Substitutions in a minibinder against a Sphingomonas response regulator

The binder covered a patch of a Sphingomonas response regulator made up of a helix bearing aromatic side chains, an extended and largely nonpolar stretch beside it, and a second helix presenting glutamines. All structures and binding outcomes described here were predicted by computer, and none was measured.

Target sequence: MDDGAGQRGLSESGRILIVEDDYFIAHDLANGFEKAGIRIIGPVPSLSQALAILEQHRIDGAVLDINLDGEKVYEVADALMARGVPVVFVTGYERPSIPSRYDGVPLCLKPIEVSRVIEALGRPE

Starting binder, 67 residues: RKRIKKFYRIILANLEPNEEETINWHIEQGLKKLGLTKEELREILKEVAEELGLDFEEYEKRIEKAQ

Modelled complex:
Amino acid sequence: MDDGAGQRGLSESGRILIVEDDYFIAHDLANGFEKAGIRIIGPVPSLSQALAILEQHRIDGAVLDINLDGEKVYEVADALMARGVPVVFVTGYERPSIPSRYDGVPLCLKPIEVSRVIEALGRPE
Amino acid sequence: RKRIKKFYRIILANLEPNEEETINWHIEQGLKKLGLTKEELREILKEVAEELGLDFEEYEKRIEKAQ
């Protein structure tokens, strides 16, 4: 039962990693999350930077651009899921080819509405 | 200018100083994508560093090296 604590719960202790290599999209996501009171780690443009973040920060949710290098974005997703971290994929294409092990991961199409991404991350499934 | 400074405050408040690759990326993107001159970025990061208690000299070196 989520009694209106969704965004407040994330913002008080939550750290959201943004993995996005388009700087304007990354900027918009970061600003949107900050306006919602959510702490942002990054944004970062690459797998190597995302993995470095995971070594030094607790991450409570992640937004991953699936249009990054496809094999490496899945390595990040796997590492996050092994830690029980909620993940949302974002994509700029209508036909993403996503391995079936991610069937439970929400997928959002660009152009991104930050509120929809926050909603997807705030719903434990 | 105020929106860009706010963005850099968000970024730098939540990164560790040793996360150099990420910090460098944000400096490069400020110059390349946000259209900042090195002087403008220097001014922004000096203000942010003062507000956050960070060592601005670390950022000055990176700005100078950026293409």
């Amino acid at each position: 039962m989520d009694d209106g604590a969704g965004q407040r719960g994330l913002s008080e202790s939550g750290r959201i990693l943004i993995v996005e290599d388009d700087y304007f999209i990354a900027h918009d996501l970061a600003n949107g999350f900050e306006k919602a009171g959510i702490r942002i780690i990054g944004p970062v443009p690459s797998l190597s930077q995302a993995l470095a973040i995971l070594e030094q920060h607790r991450i409570d949710g992640a937004v991953l651009d699936i249009n990054l290098d496809g094999e490496k974005v899945y390595e990040v997703a796997d590492a996050l899921m092994a830690r029980g971290v909620p993940v949302v994929f974002v994509t700029g294409y209508e036909r993403p080819s996503i391995p079936s092990r991610y069937d439970g991961v929400p997928l959002c199409l660009k152009p991104i509405e930050v509120s929809r991404v926050i909603e997807a991350l705030g719903r434990p499934e | 200018r105020k929106r860009i400074k706010k963005f850099y405050r968000i970024i730098l408040a939540n990164l560790e100083p040793n996360e150099e690759e990420t910090i460098n990326w944000h400096i490069e993107q400020g110059l390349k994508k946000l259209g900042l001159t090195k002087e403008e970025l220097r001014e922004i990061l000096k203000e942010v560093a003062e507000e956050l208690g960070l060592d601005f000299e670390e950022y000055e070196k990176r700005i100078e090296k950026a293409q």

The binder's first helix lay against target H27, A30, E34 and I40, and its second ran from target Q49 past P45 to Y23 and F24. The connecting loop met target Q56 and H57. Each round made substitutions in the parent sequence, meaning the best binder up to that point.

In round 1, introducing E19W, E21L and L34M sharply lowered the binder's predicted affinity. Loop residue E19 had hydrogen-bonded to target H57, while in the second helix E21 had rested on target Q49 and L34 on target Y23 and F24. The variant could not be placed reliably, so its contacts were unknown and no single substitution could be blamed. The starting sequence remained the parent.

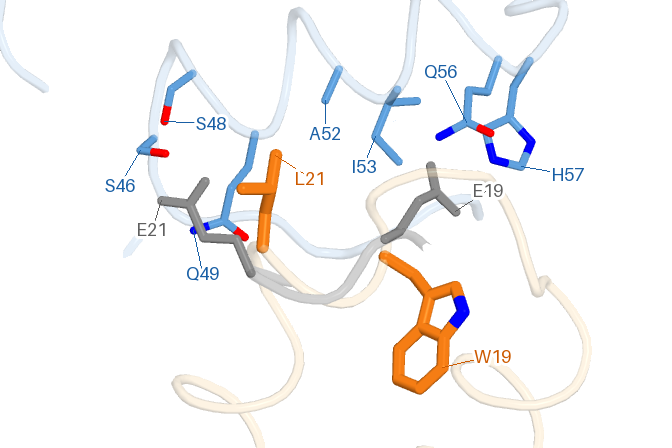
E19W and E21L laid onto the parent's pose near target Q49, Q56 and H57, with old side chains gray, new ones orange and target residues blue. The close-ups each come from a single predicted structure, whose polar contacts are dashed; only those that persist from model to model count as bonds in the text.

Modeling in round 2 suggested that, upon T22I in the second helix, the binder lost affinity. Threonine had touched target V44 and hydrogen-bonded to target Q49. Isoleucine kept the former contact and reached target I53, but had no hydroxyl for the bond, and the binder shifted. The extra nonpolar contact apparently could not replace a polar anchor, and T22 was retained.

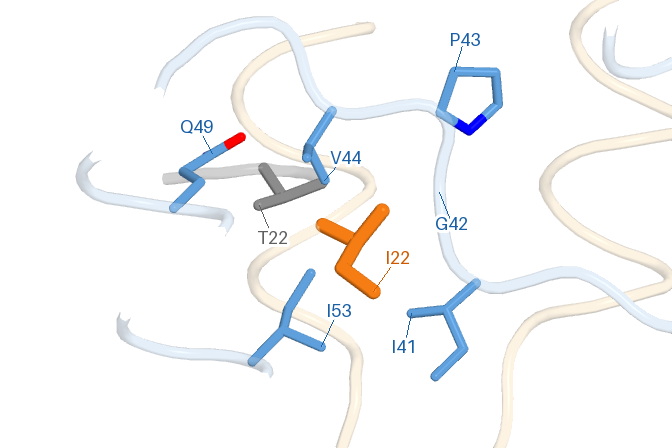
T22I beside target V44, Q49 and I53.

Round 3 assessed G30V, also in the second helix; the variant was predicted to underperform the parent sequence. Glycine had only grazed target Y23. Valine pressed against that ring, while binder K33 lost contact with it and binder N18 lost its hydrogen bond to target Q56. A side chain here probably held the helix away from the target, and glycine stayed.

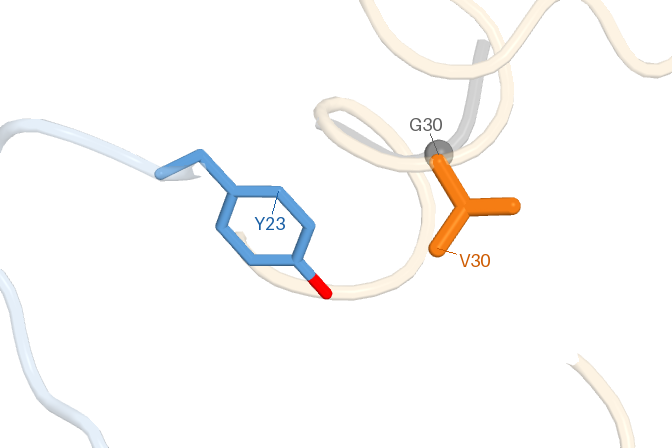
G30V next to target Y23.

Owing to F7I, I10E and L15V in round 4, the modeled complex weakened greatly. In the first helix, F7 had covered target Y23, H27 and A30, and I10 had lain against target E34 and I40; loop residue L15 had made only glancing contact. No dependable pose emerged. Losing the ring and placing a carboxylate near target E34 were both plausible costs, and the set was dropped.

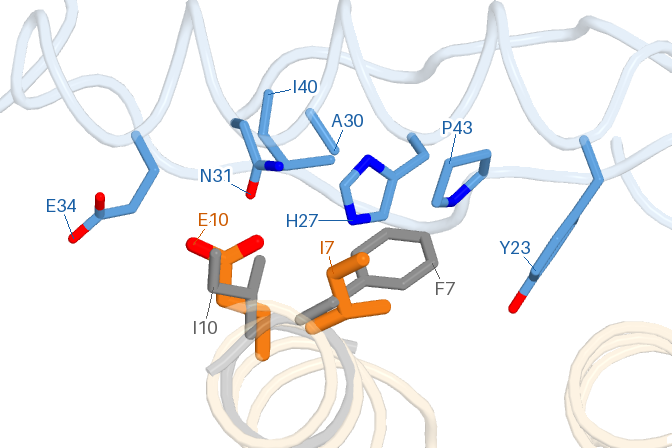
F7I and I10E laid onto the parent's pose near target Y23, H27, A30, E34 and I40.

Benchmarked against the parent sequence in round 5, the R3H, K6R and L34F variant ranked higher for predicted binding. In the first helix, neither R3 nor K6 had held a steady contact. Now H3 made a backbone hydrogen bond with target N31, and R6 leaned on that asparagine and formed a salt bridge with target E34. F34 kept leucine's contacts with target Y23 and F24 and added H27, as might suit a ring among aromatic neighbors. The contributions could not be separated, and all three substitutions were carried forward.

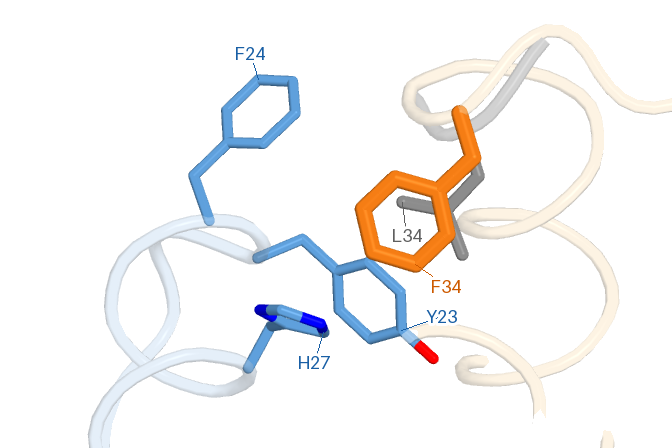
L34F among target Y23, F24 and H27.

In round 6, the computed affinity conferred by I10L, L15I and N18I trailed that of the parent sequence. L10 lost isoleucine's contact with target I40, I15 had no steady partner, and I18 in the loop exchanged a hydrogen bond to target Q56 for contact with target I41. Binder N14 gained a bond to target R39 but lost its packing on I40 and I41, suggesting a poorer fit along the extended stretch. None was kept.

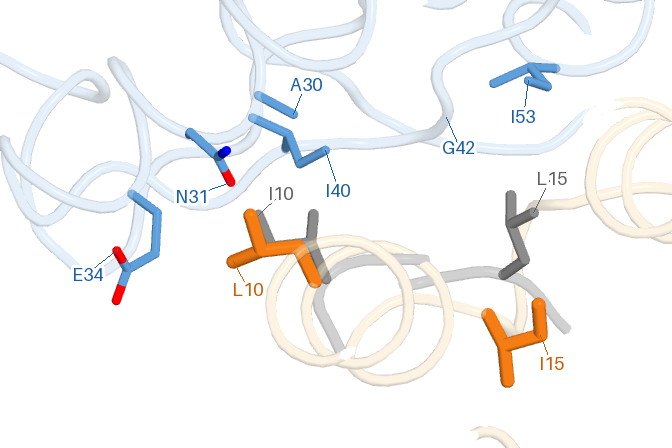
I10L and L15I near target A30, E34, I40, G42 and I53.

Introducing R6A, I11M and Q29E in round 7 greatly lowered the expected affinity. Alanine removed the salt bridge to target E34 and only brushed target N31. M11 in the first helix stayed marginal to the interface, like isoleucine before it, and E29 in the second kept glutamine's contact with target Y23. The lost bridge and a more negative binder facing acidic target residues may both have mattered. The parent sequence stood.

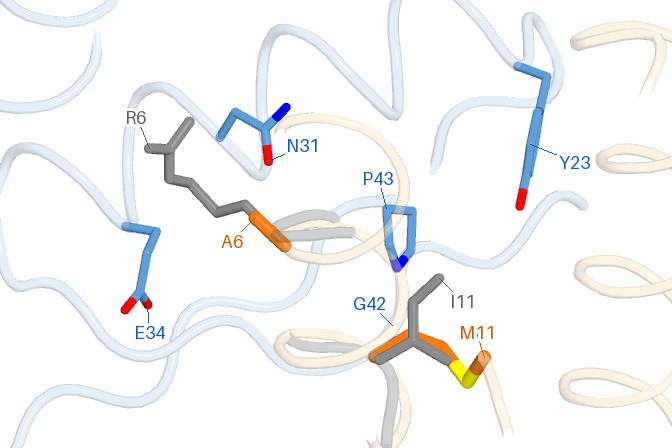
R6A and I11M with target Y23, N31, E34, G42 and P43.

Round 8 modeling suggested that, upon G30Q, the binder lost much of its affinity. Glycine had sat close to target Y23, and with glutamine no trustworthy pose was found. As with valine, crowding against the tyrosine was a reasonable inference, and the substitution was discarded.

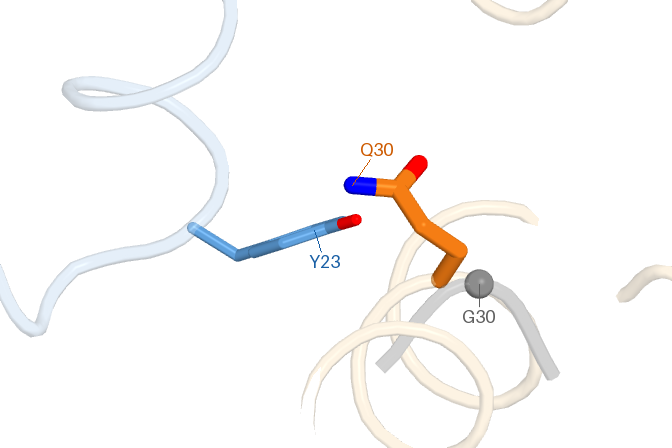
G30Q laid onto the parent's pose beside target Y23.

Round 9 assessed H26F in the second helix; predicted binding fell far below that of the parent sequence. Histidine had nestled against target Y23 and P43, hydrogen-bonding to the tyrosine and to the proline's backbone. The variant had no reliable placement. Phenylalanine offers a ring without hydrogen-bonding nitrogens, so this site probably depended on histidine's polarity or smaller size. H26 was retained.

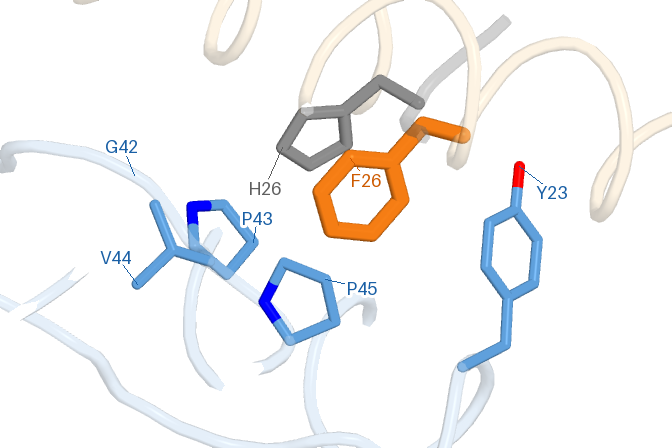
H26F with target Y23, P43, V44 and P45.

With N14E, E19L and E21D in round 10, the complex was predicted to weaken severely. N14 in the first helix had hydrogen-bonded to the backbone of target I40 and G42. Glutamate instead formed salt bridges with target R15 and R39. L19 gave up hydrogen bonds to target Q56 and H57, and the shorter D21 scarcely reached target Q49. The new charge pairs seemingly did not make up for these losses, and the set was rejected.

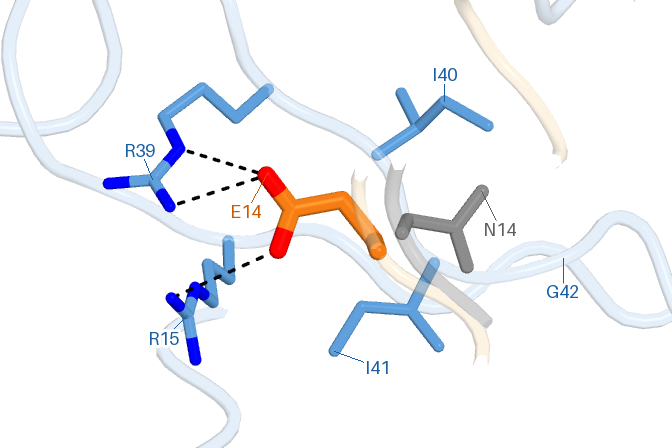
N14E near target R15, R39, I40, I41 and G42.

Compared with the parent sequence in round 11, the R1M variant ranked higher for computed binding. Neither arginine nor methionine at the binder's N terminus made steady contact with the target, so the contacts did not explain the gain. M1 was carried forward.

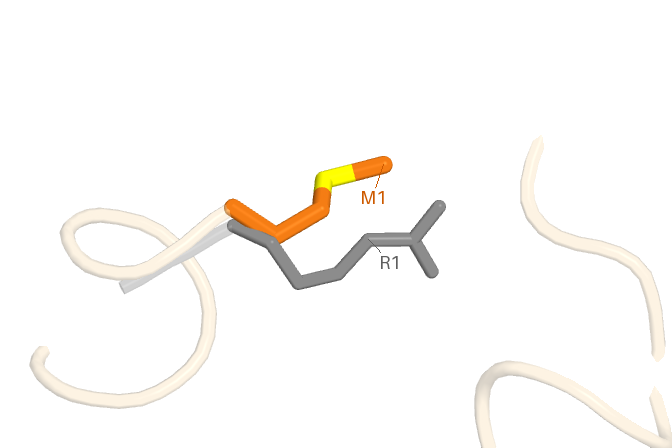
R1M, with no target residue close enough to be drawn.

In round 12, the predicted affinity conferred by E19Y, N24D and K33F exceeded that of the parent sequence. Y19 preserved glutamate's hydrogen bond to target H57 while spreading over target Q49, A52 and I53. In the second helix, F33 added target H27 to lysine's contacts with Y23 and F24, and position 24 stayed out of the interface. Binder E16 and N14 gained hydrogen bonds to target H57 and R39, respectively, while binder H3 lost its backbone bonds. The new rings plausibly helped by covering more surface, though neither was tested alone. All three substitutions entered the parent sequence.

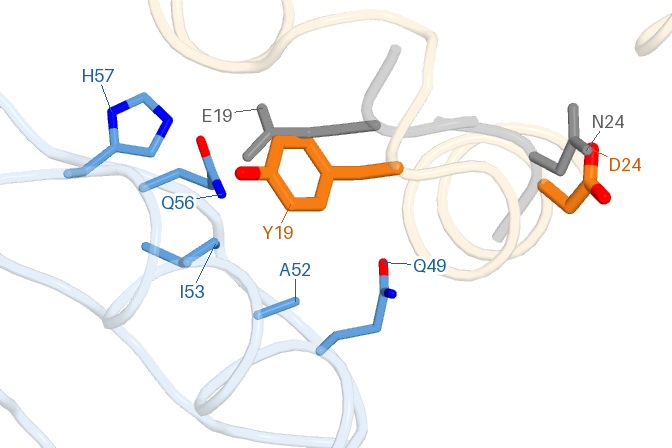
E19Y and N24D, shown with target Q49, A52, I53 and H57.

Introducing K2E, I4L and Y19N in round 13 lowered the modeled affinity. Positions 2 and 4 in the first helix had no steady target contact before or after. N19 hydrogen-bonded to target Q56 but surrendered tyrosine's packing and its bond to target H57. That loss was the likeliest cause, although effects within the binder could not be excluded. The parent sequence was kept.

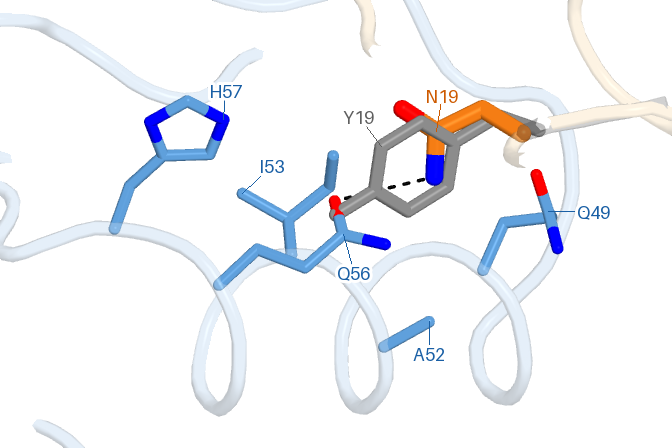
Y19N beside target Q49, A52, I53, Q56 and H57.

Modeling in round 14 suggested that, upon H3R, T22I and F33K, the binder lost a great deal of affinity. R3 found a salt bridge with target D28 where histidine had no steady partner. However, I22 again lost hydrogen bonding to target Q49, K33 no longer reached target H27, and binder Y19 slipped off target Q49 and A52. The result agreed with the earlier cost of T22I alone, and the set was dropped.

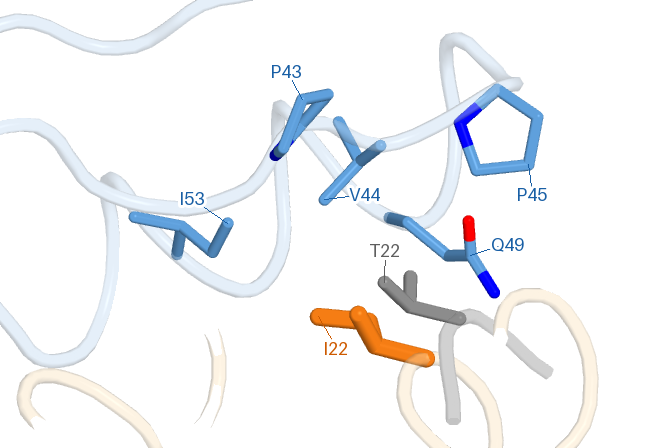
T22I with target V44, P45, Q49 and I53.

Round 15 assessed F7Y, E21N and F33K; the variant was predicted to underperform the parent sequence by a wide margin. Y7 kept phenylalanine's contacts and added target A26 and P43. N21 lost glutamate's hydrogen bond to target S46, K33 lost target H27, and binder N14 lost its bonds to target R39 and I40. Broader contact at one position may have come at the expense of polar bonds elsewhere. Nothing was carried forward.

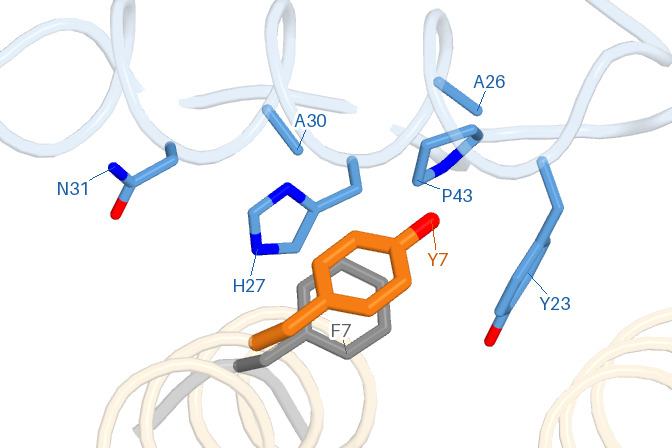
F7Y among target Y23, A26, H27, A30 and P43.

Owing to R6Y, N14V and F33M in round 16, the computed complex weakened greatly. Y6 rested on target E34, which arginine by then only skimmed. V14 touched target I41 and H57, but its side chain could not make asparagine's hydrogen bonds to target R39 and the I40 backbone. M33, like lysine, missed target H27. Either loss could have contributed, and the parent sequence stayed.

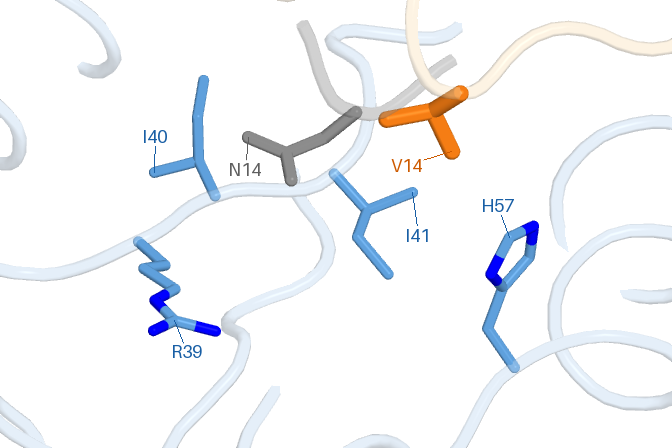
N14V near target R39, I40, I41 and H57.

In round 17, the expected affinity conferred by I11S, L15I and E16T trailed that of the parent sequence. S11, like isoleucine, hardly met target G42 and P43, while I15 settled against that glycine. T16 in the loop lost glutamate's hydrogen bond to target H57, perhaps for lack of reach, and binder N14 lost its bond to target R39. These substitutions were not kept.

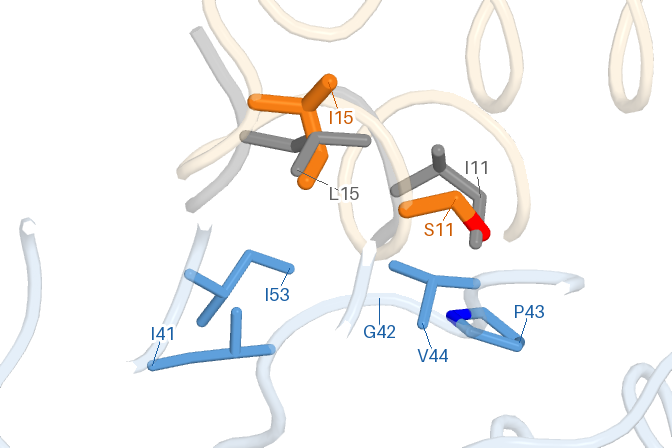
L15I and I11S near target I41, G42, P43 and I53.

Introducing G30F in round 18 steeply lowered the predicted affinity. Phenylalanine lay against target Y23, which glycine had only grazed, but binder I10 lost contact with target A30, and binder N14 and E21 lost hydrogen bonds to target R39 and S46, respectively. The ring probably acted as a wedge that disturbed distant contacts, and glycine was retained.

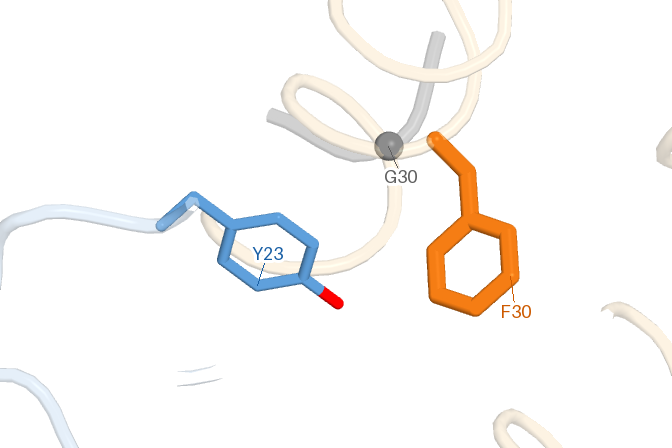
G30F next to target Y23.

The best design was the one from round 12, carrying R1M, R3H, K6R, E19Y, N24D, K33F and L34F. It ranked far above the starting binder for predicted binding, and its interface was modeled with confidence.

Final sequence: MKHIKRFYRIILANLEPNYEETIDWHIEQGLKFFGLTKEELREILKEVAEELGLDFEEYEKRIEKAQ

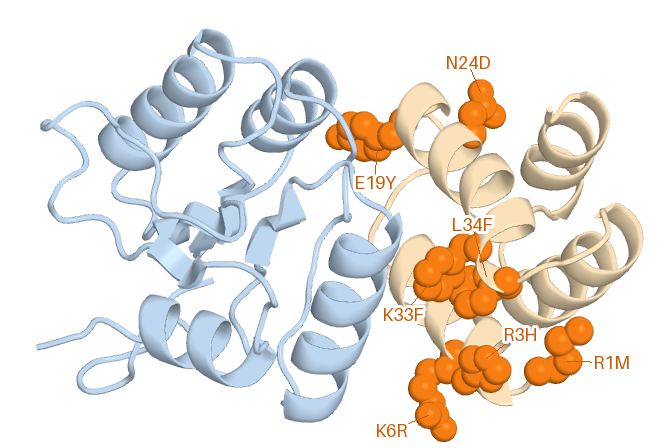
The whole final complex, with the target pale blue, the binder pale orange and side chains that differ from the start as orange spheres.

The predictions favored a binder that surrounded the target's Y23, F24 and H27 patch with aromatic side chains: F7, F33, F34 and W25, the last of which was never varied. Close to target Y23, they favored a hydrogen-bonding histidine at binder position 26 and glycine at 30. Binder I10 supplied nonpolar contact with target A30 and I40, and binder Y19 combined packing on target A52 and I53 with a bond to H57. Polar side chains suited the remaining anchors: binder N14 for target R39 and the I40 backbone, T22 for target Q49, E16 for target H57 and E21 for target S46.

The clearest things to avoid, each tested alone, were a larger residue at binder position 30 and the nonpolar replacements T22I and H26F. Replacing binder F7, I10, N14, Y19 or F33 was also disfavored, though only in combination with other substitutions. Overall, the predictions favored added aromatic coverage that left the central hydrogen bonds and the close approach to target Y23 intact.